Researcher: The target is the probable septum site-determining protein MinC, from Bacillota: MSREMISIKGTRNGLVFFLDPTREFEEIKNTLLSKMESARGFFKGAKFSISHGQKDMPVEQKNELVNICRRYGLIPNNDDAAVPANAVSKASPRATRAASNSKPTIGENALMVRRSLRSGQCISYPGHVVVIGDVHPGAEVISGGNVLVMGSCRGLIHAGAGGNLMAKVVALRLAPTVLSIAGQRYAPEHPSAIPPGCQVARLSGQEIIFEKFQAAR

The starting minibinder is: MSREELIRRIREALRRVAYLSGRDDDEVVERLIRASPDFGDIGIDFFVERALRQLGVRVEVVDD

All structures and binding effects discussed here are predictions, and none has been measured.

Would the binder's Asp26Glu + Asp45Ser + Val61Ala variant be a stronger or a weaker candidate for binding the target?

Modeller: Weaker, by the prediction. Ser45 still lies against the target's Arg114 and Ile132, but lacks the charge for Asp45's salt bridge to Arg114. Ala61 only grazes the target's Met112 and Arg114, where valine made fuller contact. Residue 26 has no lasting contact in either form. The lost bridge and thinner packing could both matter, but this trial cannot apportion blame.

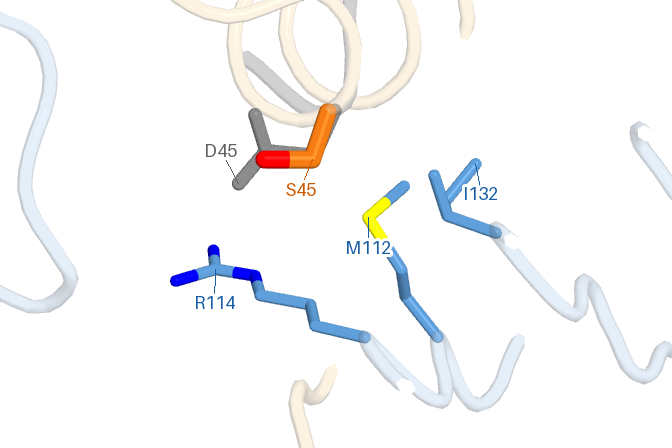
Asp45Ser, with the old side chain in gray, the new one in orange and the target's Met112, Arg114 and Ile132 in blue. These views use one predicted model apiece and draw its polar contacts as dashes; the discussion ignores those that don't recur across predictions.

Researcher: Does Ile42Met make this binder stickier to the target?

Modeller: No, it is predicted to be far less sticky. Both side chains reach from the second helix to the target's Ile8, Leu15 and Phe43, while the binder's Ala13 loses the target's Met150. This hydrophobic patch may prefer a compact, branched side chain to flexible methionine, though the contacts hardly explain so large a drop.

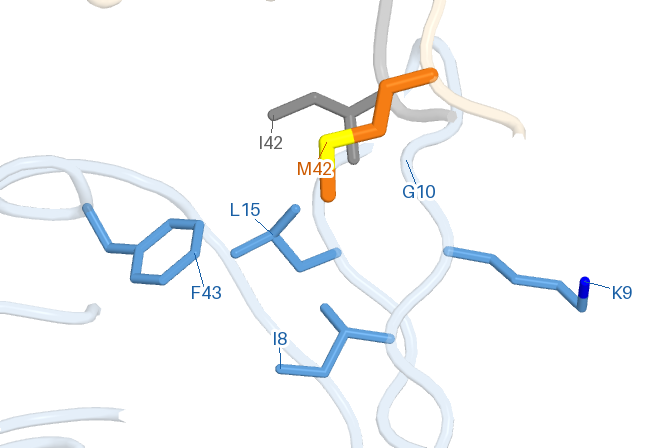
Ile42Met beside the target's Ile8, Leu15 and Phe43.

Researcher: Tell me whether Tyr19Pro affects how the binder binds the target.

Modeller: It seems to: predicted binding weakens sharply, and the binder can no longer be placed reliably. Tyr19, in the first helix, rests against the target's Lys168, Val170, Val200 and Phe213. Proline removes that broad aromatic surface and probably disrupts the helix too.

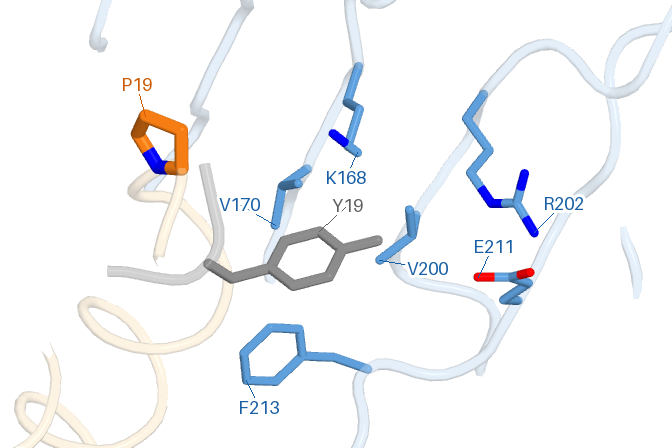
Tyr19Pro laid onto the parent's pose, near the target's Lys168, Val170, Val200 and Phe213.

Researcher: Would Phe39Tyr make a stronger or a weaker candidate?

Modeller: A weaker one, the prediction suggests. Phe39, in the second helix, nestles among the target's Ile8, Lys35, Ala39 and Phe43, whereas the tyrosine holds no consistent contact. Its hydroxyl may be awkward to accommodate in this mostly nonpolar site as the parent sits here.

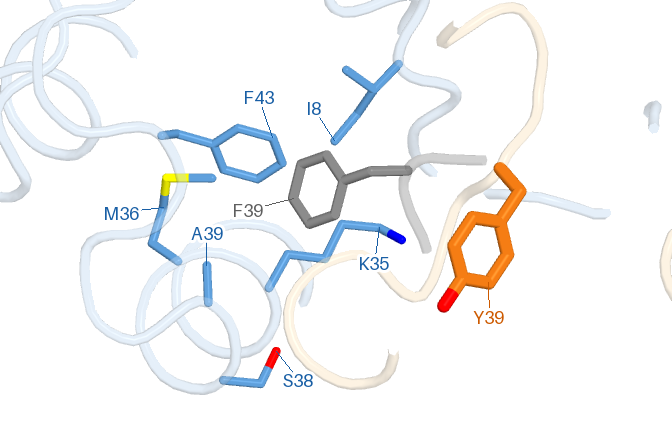
Phe39Tyr near the target's Ile8, Lys35, Ala39 and Phe43.

Researcher: Does Arg50Thr + Asp63Ser make the binder stickier?

Modeller: No, far less sticky in the prediction, with no dependable bound arrangement. In the parent, Arg50 leans on the target's Phe42 and hydrogen-bonds to the backbone of its Lys44. Asp63, in the binder's tail, forms salt bridges with the target's Arg12 and Arg114. Short, neutral replacements probably supply neither the reach nor the charge, and either loss could be responsible.

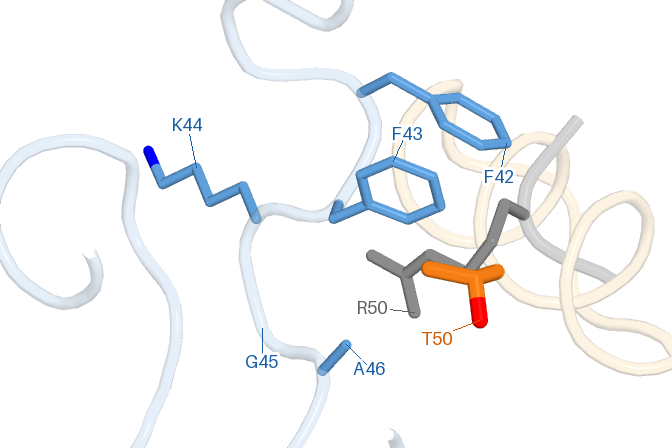
Arg50Thr laid onto the parent's pose, beside the target's Phe42 and Lys44.

Researcher: Tell me whether Phe39Leu affects binding.

Modeller: It appears to: modelled binding weakens greatly, and the binder's placement becomes uncertain. Leucine is hydrophobic too, so that property alone seems insufficient. A flat ring probably fills the space among the target's Ile8, Lys35, Ala39 and Phe43 better.

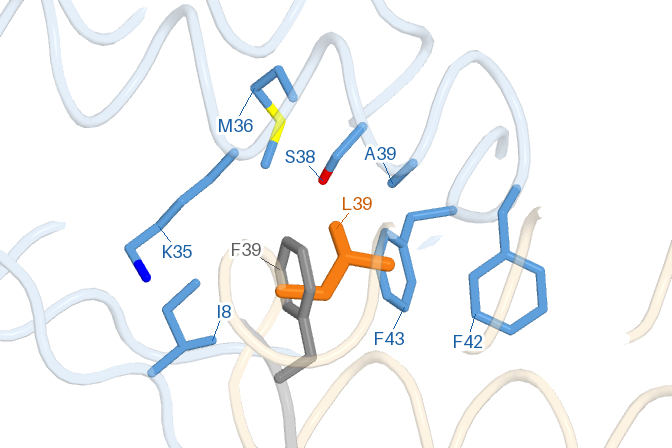
Phe39Leu laid onto the parent's pose, among the target's Ile8, Lys35, Ala39 and Phe43.

Researcher: Would Asp26Glu alone give a stronger or a weaker candidate?

Modeller: Much weaker, as computed. This loop position stays clear of the target in both forms, yet the first helix loses contacts with the target's Met150, Val170 and Phe213. The effect may be indirect. The first trial included this mutation and fell less far, so the cause remains unclear.

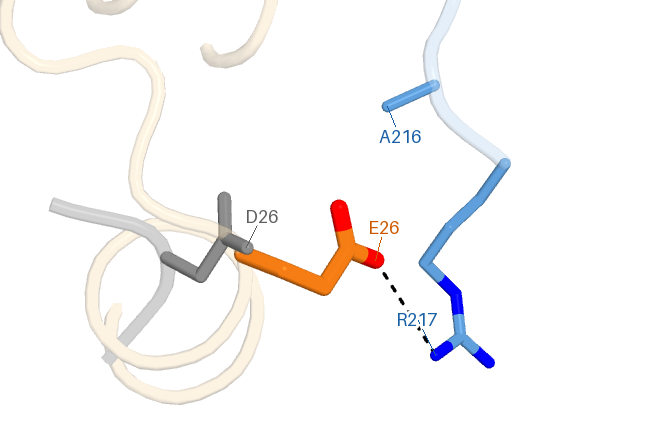
Asp26Glu, shown with the target's Ala216 and Arg217.

Researcher: Does Tyr19Trp + Val61Trp make it stickier?

Modeller: No, it is expected to be much less sticky, and no trustworthy complex emerges. Tyr19 fits against the target's Lys168, Val170, Val200 and Phe213, and Val61, on the binder's strand, against the target's Met112 and Arg114. Tryptophan could crowd either site, but the trial doesn't separate them.

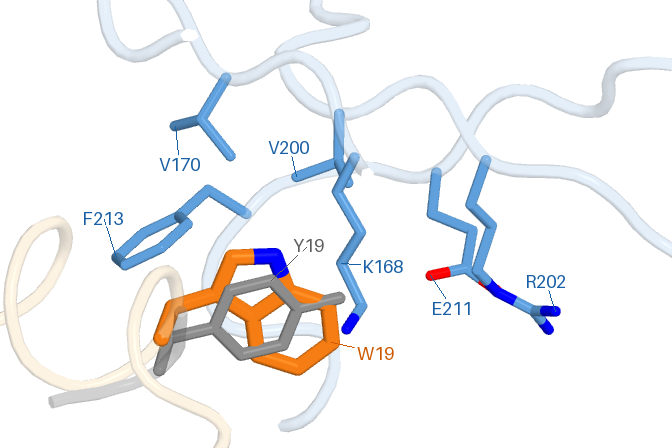
Tyr19Trp near the target's Lys168, Val170, Val200 and Phe213.

Researcher: Tell me whether Ser21Leu affects binding.

Modeller: It seems to: predicted binding improves. Ser21, in the first helix, has no regular partner on the target. Leucine brushes the target's Glu108 and His128, and the binder's Val57 also gains contact with Glu108. Leucine may add a little buried surface and steady the helix. This variant becomes the parent.

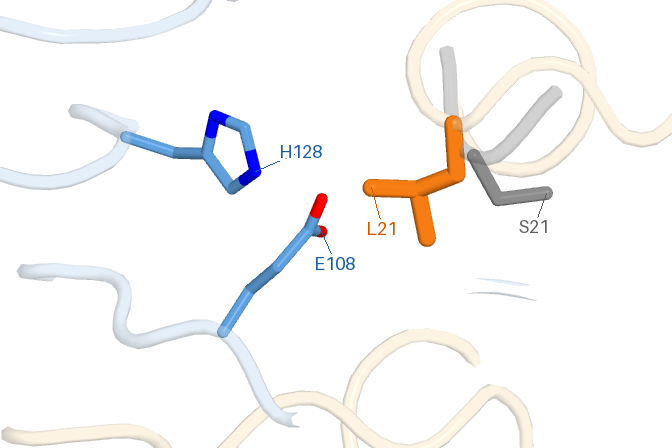
Ser21Leu beside the target's Glu108 and His128.

Researcher: Would Leu20Met + Gln54Glu be a stronger or a weaker candidate?

Modeller: Stronger, according to the prediction. Met20 keeps the backbone hydrogen bond to the target's Asn146 and the contacts with Asn146 and Leu148, but gives up Val170. Glu54 loses glutamine's hydrogen bond to the backbone of the target's Gly41. These losses don't explain the gain, and neither mutation can be credited alone. Both carry forward.

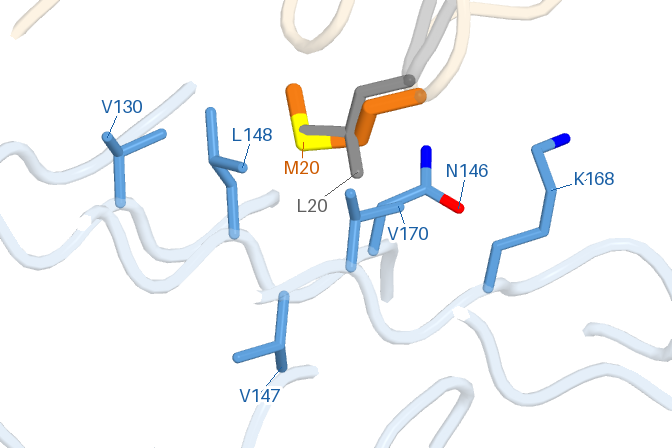
Leu20Met near the target's Asn146, Leu148 and Val170.

Researcher: Does Arg16Glu + Val57Ser + Val61Ile make the binder stickier?

Modeller: No, less sticky in the model. Arg16 stretches across the target's Val170, Leu172 and Phe213; the shorter glutamate keeps Phe213 and finds Leu148 but leaves the others. Ser57 trades valine's packing along the target's Glu108, Asn109 and Ala110 for a hydrogen bond to the Glu108 backbone. Ile61 keeps the target's Arg114 and adds Met112. The packing lost at 16 and 57 may outweigh these and other new contacts.

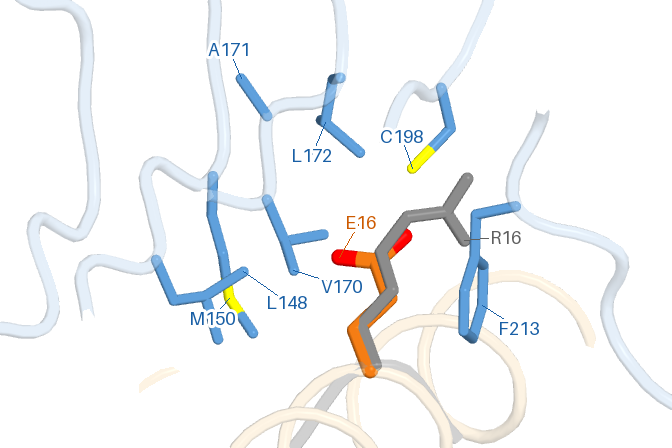
Arg16Glu near the target's Leu148, Val170, Leu172 and Phe213.

Researcher: Tell me whether Ala35Leu + Ile42Val + Glu60Arg affects binding.

Modeller: It appears to: computed binding improves. Leu35 offers a larger nonpolar side chain to the target's Phe42, which alanine already touches. Ile42 meets the target only lightly in this parent, whereas valine settles against its Leu15 and Phe42. Arg60 preserves the backbone hydrogen bonds to the target's Ala110 and Met112. The binder's Arg31 also gains a hydrogen bond to the backbone of the target's Arg40. The second helix may be better seated, though no single mutation is isolated. All three join the parent.

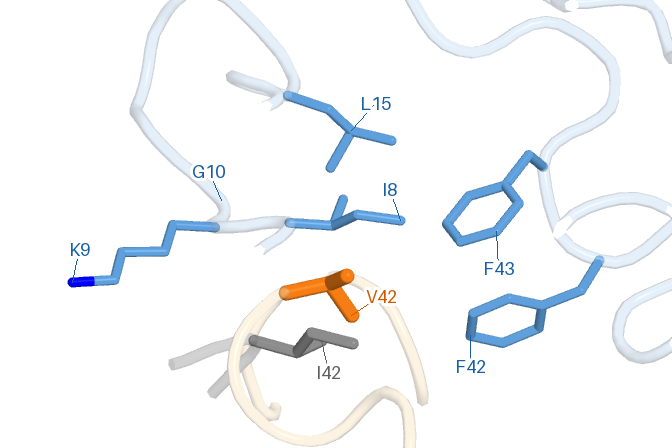
Ala35Leu's companion mutation Ile42Val, beside the target's Ile8, Leu15 and Phe42.

Researcher: Would Arg16Leu + Leu35Ala be a stronger or a weaker candidate?

Modeller: Far weaker, it is predicted. Leu16 keeps the target's Phe213 but swaps Leu148, Val170 and Leu172 for Met150 and Cys198. Ala35 still touches the target's Phe42, but the binder's Phe39 loses that ring, and its Arg31 loses the bond to the target's Arg40. Arginine's long reach, the bulk at 35, or both may matter.

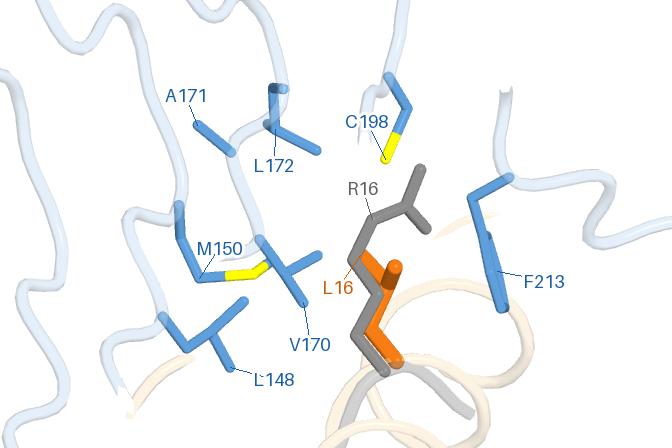
Arg16Leu near the target's Leu148, Met150, Val170, Leu172, Cys198 and Phe213.

Researcher: Does Phe39Tyr + Asp64Asn make it stickier?

Modeller: No, about equally sticky as modelled, so the parent stays. Tyr39 now keeps phenylalanine's contacts and adds hydrogen bonds to the target's Ser38 and the backbone of its Lys35. Asp64 only skims the target's Arg115, while Asn64 makes a backbone hydrogen bond to it. Unlike in the earlier tyrosine trial, the hydroxyl finds partners, perhaps just repaying the cost of burying it.

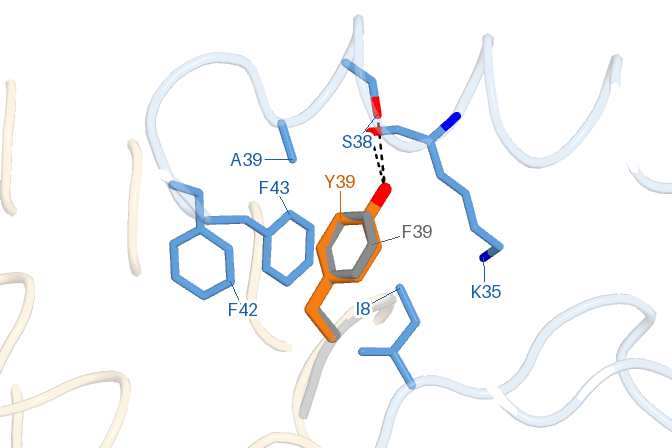
Phe39Tyr near the target's Lys35, Ser38, Phe42 and Phe43.

Researcher: Tell me whether Asp64Asn alone affects binding.

Modeller: It doesn't appear to: predicted binding is about the same. This last residue of the binder glances off the target's Arg115 in either form, and asparagine also grazes the target's Gln121. Its charge seems to matter little, and the parent is kept.

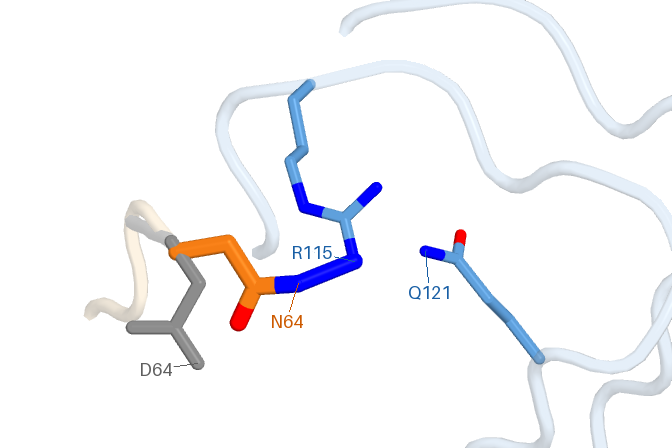
Asp64Asn beside the target's Arg115 and Gln121.

Researcher: Which design is best overall?

Modeller: The one carrying Leu20Met + Ser21Leu + Ala35Leu + Ile42Val + Gln54Glu + Glu60Arg. It is predicted to bind far better than the start, with a confidently modelled interface.

Its sequence is: MSREELIRRIREALRRVAYMLGRDDDEVVERLIRLSPDFGDVGIDFFVERALRELGVRVRVVDD

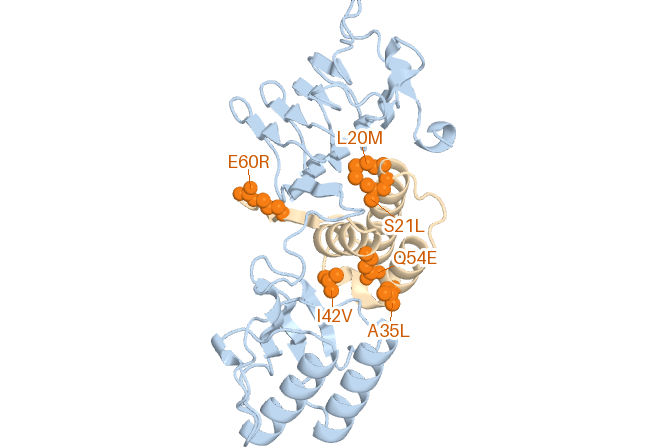
The final complex, with the target pale blue, the binder pale orange and the side chains that differ from the start as orange spheres.

Researcher: What does this target want from a binder?

Modeller: The predictions favor hydrophobic cover for the target's Ile8, Leu15, Phe42 and Phe43. On the binder, that means an aromatic ring at 39, most dependably phenylalanine, and a compact branched residue at 42, supported by Leu35, Phe46 and Phe47. The first helix does best with Tyr19 and the long Arg16 against the target's Val170 and Phe213, and leucine at 21 near its His128.

The binder's strand at 58 to 62 pairs through its backbone with the target's Glu108 to Arg114, so even a charge reversal at 60 can be accommodated. The favored designs also keep Asp45 and Asp63 for the target's Arg114 and Arg50 for its Phe42 and Lys44, although those were changed only in combinations.

The predictions argue against proline at 19, leucine at 39, methionine at 42 and glutamate at 26. More tentatively, they disfavor shortening Arg16 or placing tryptophans at 19 and 61.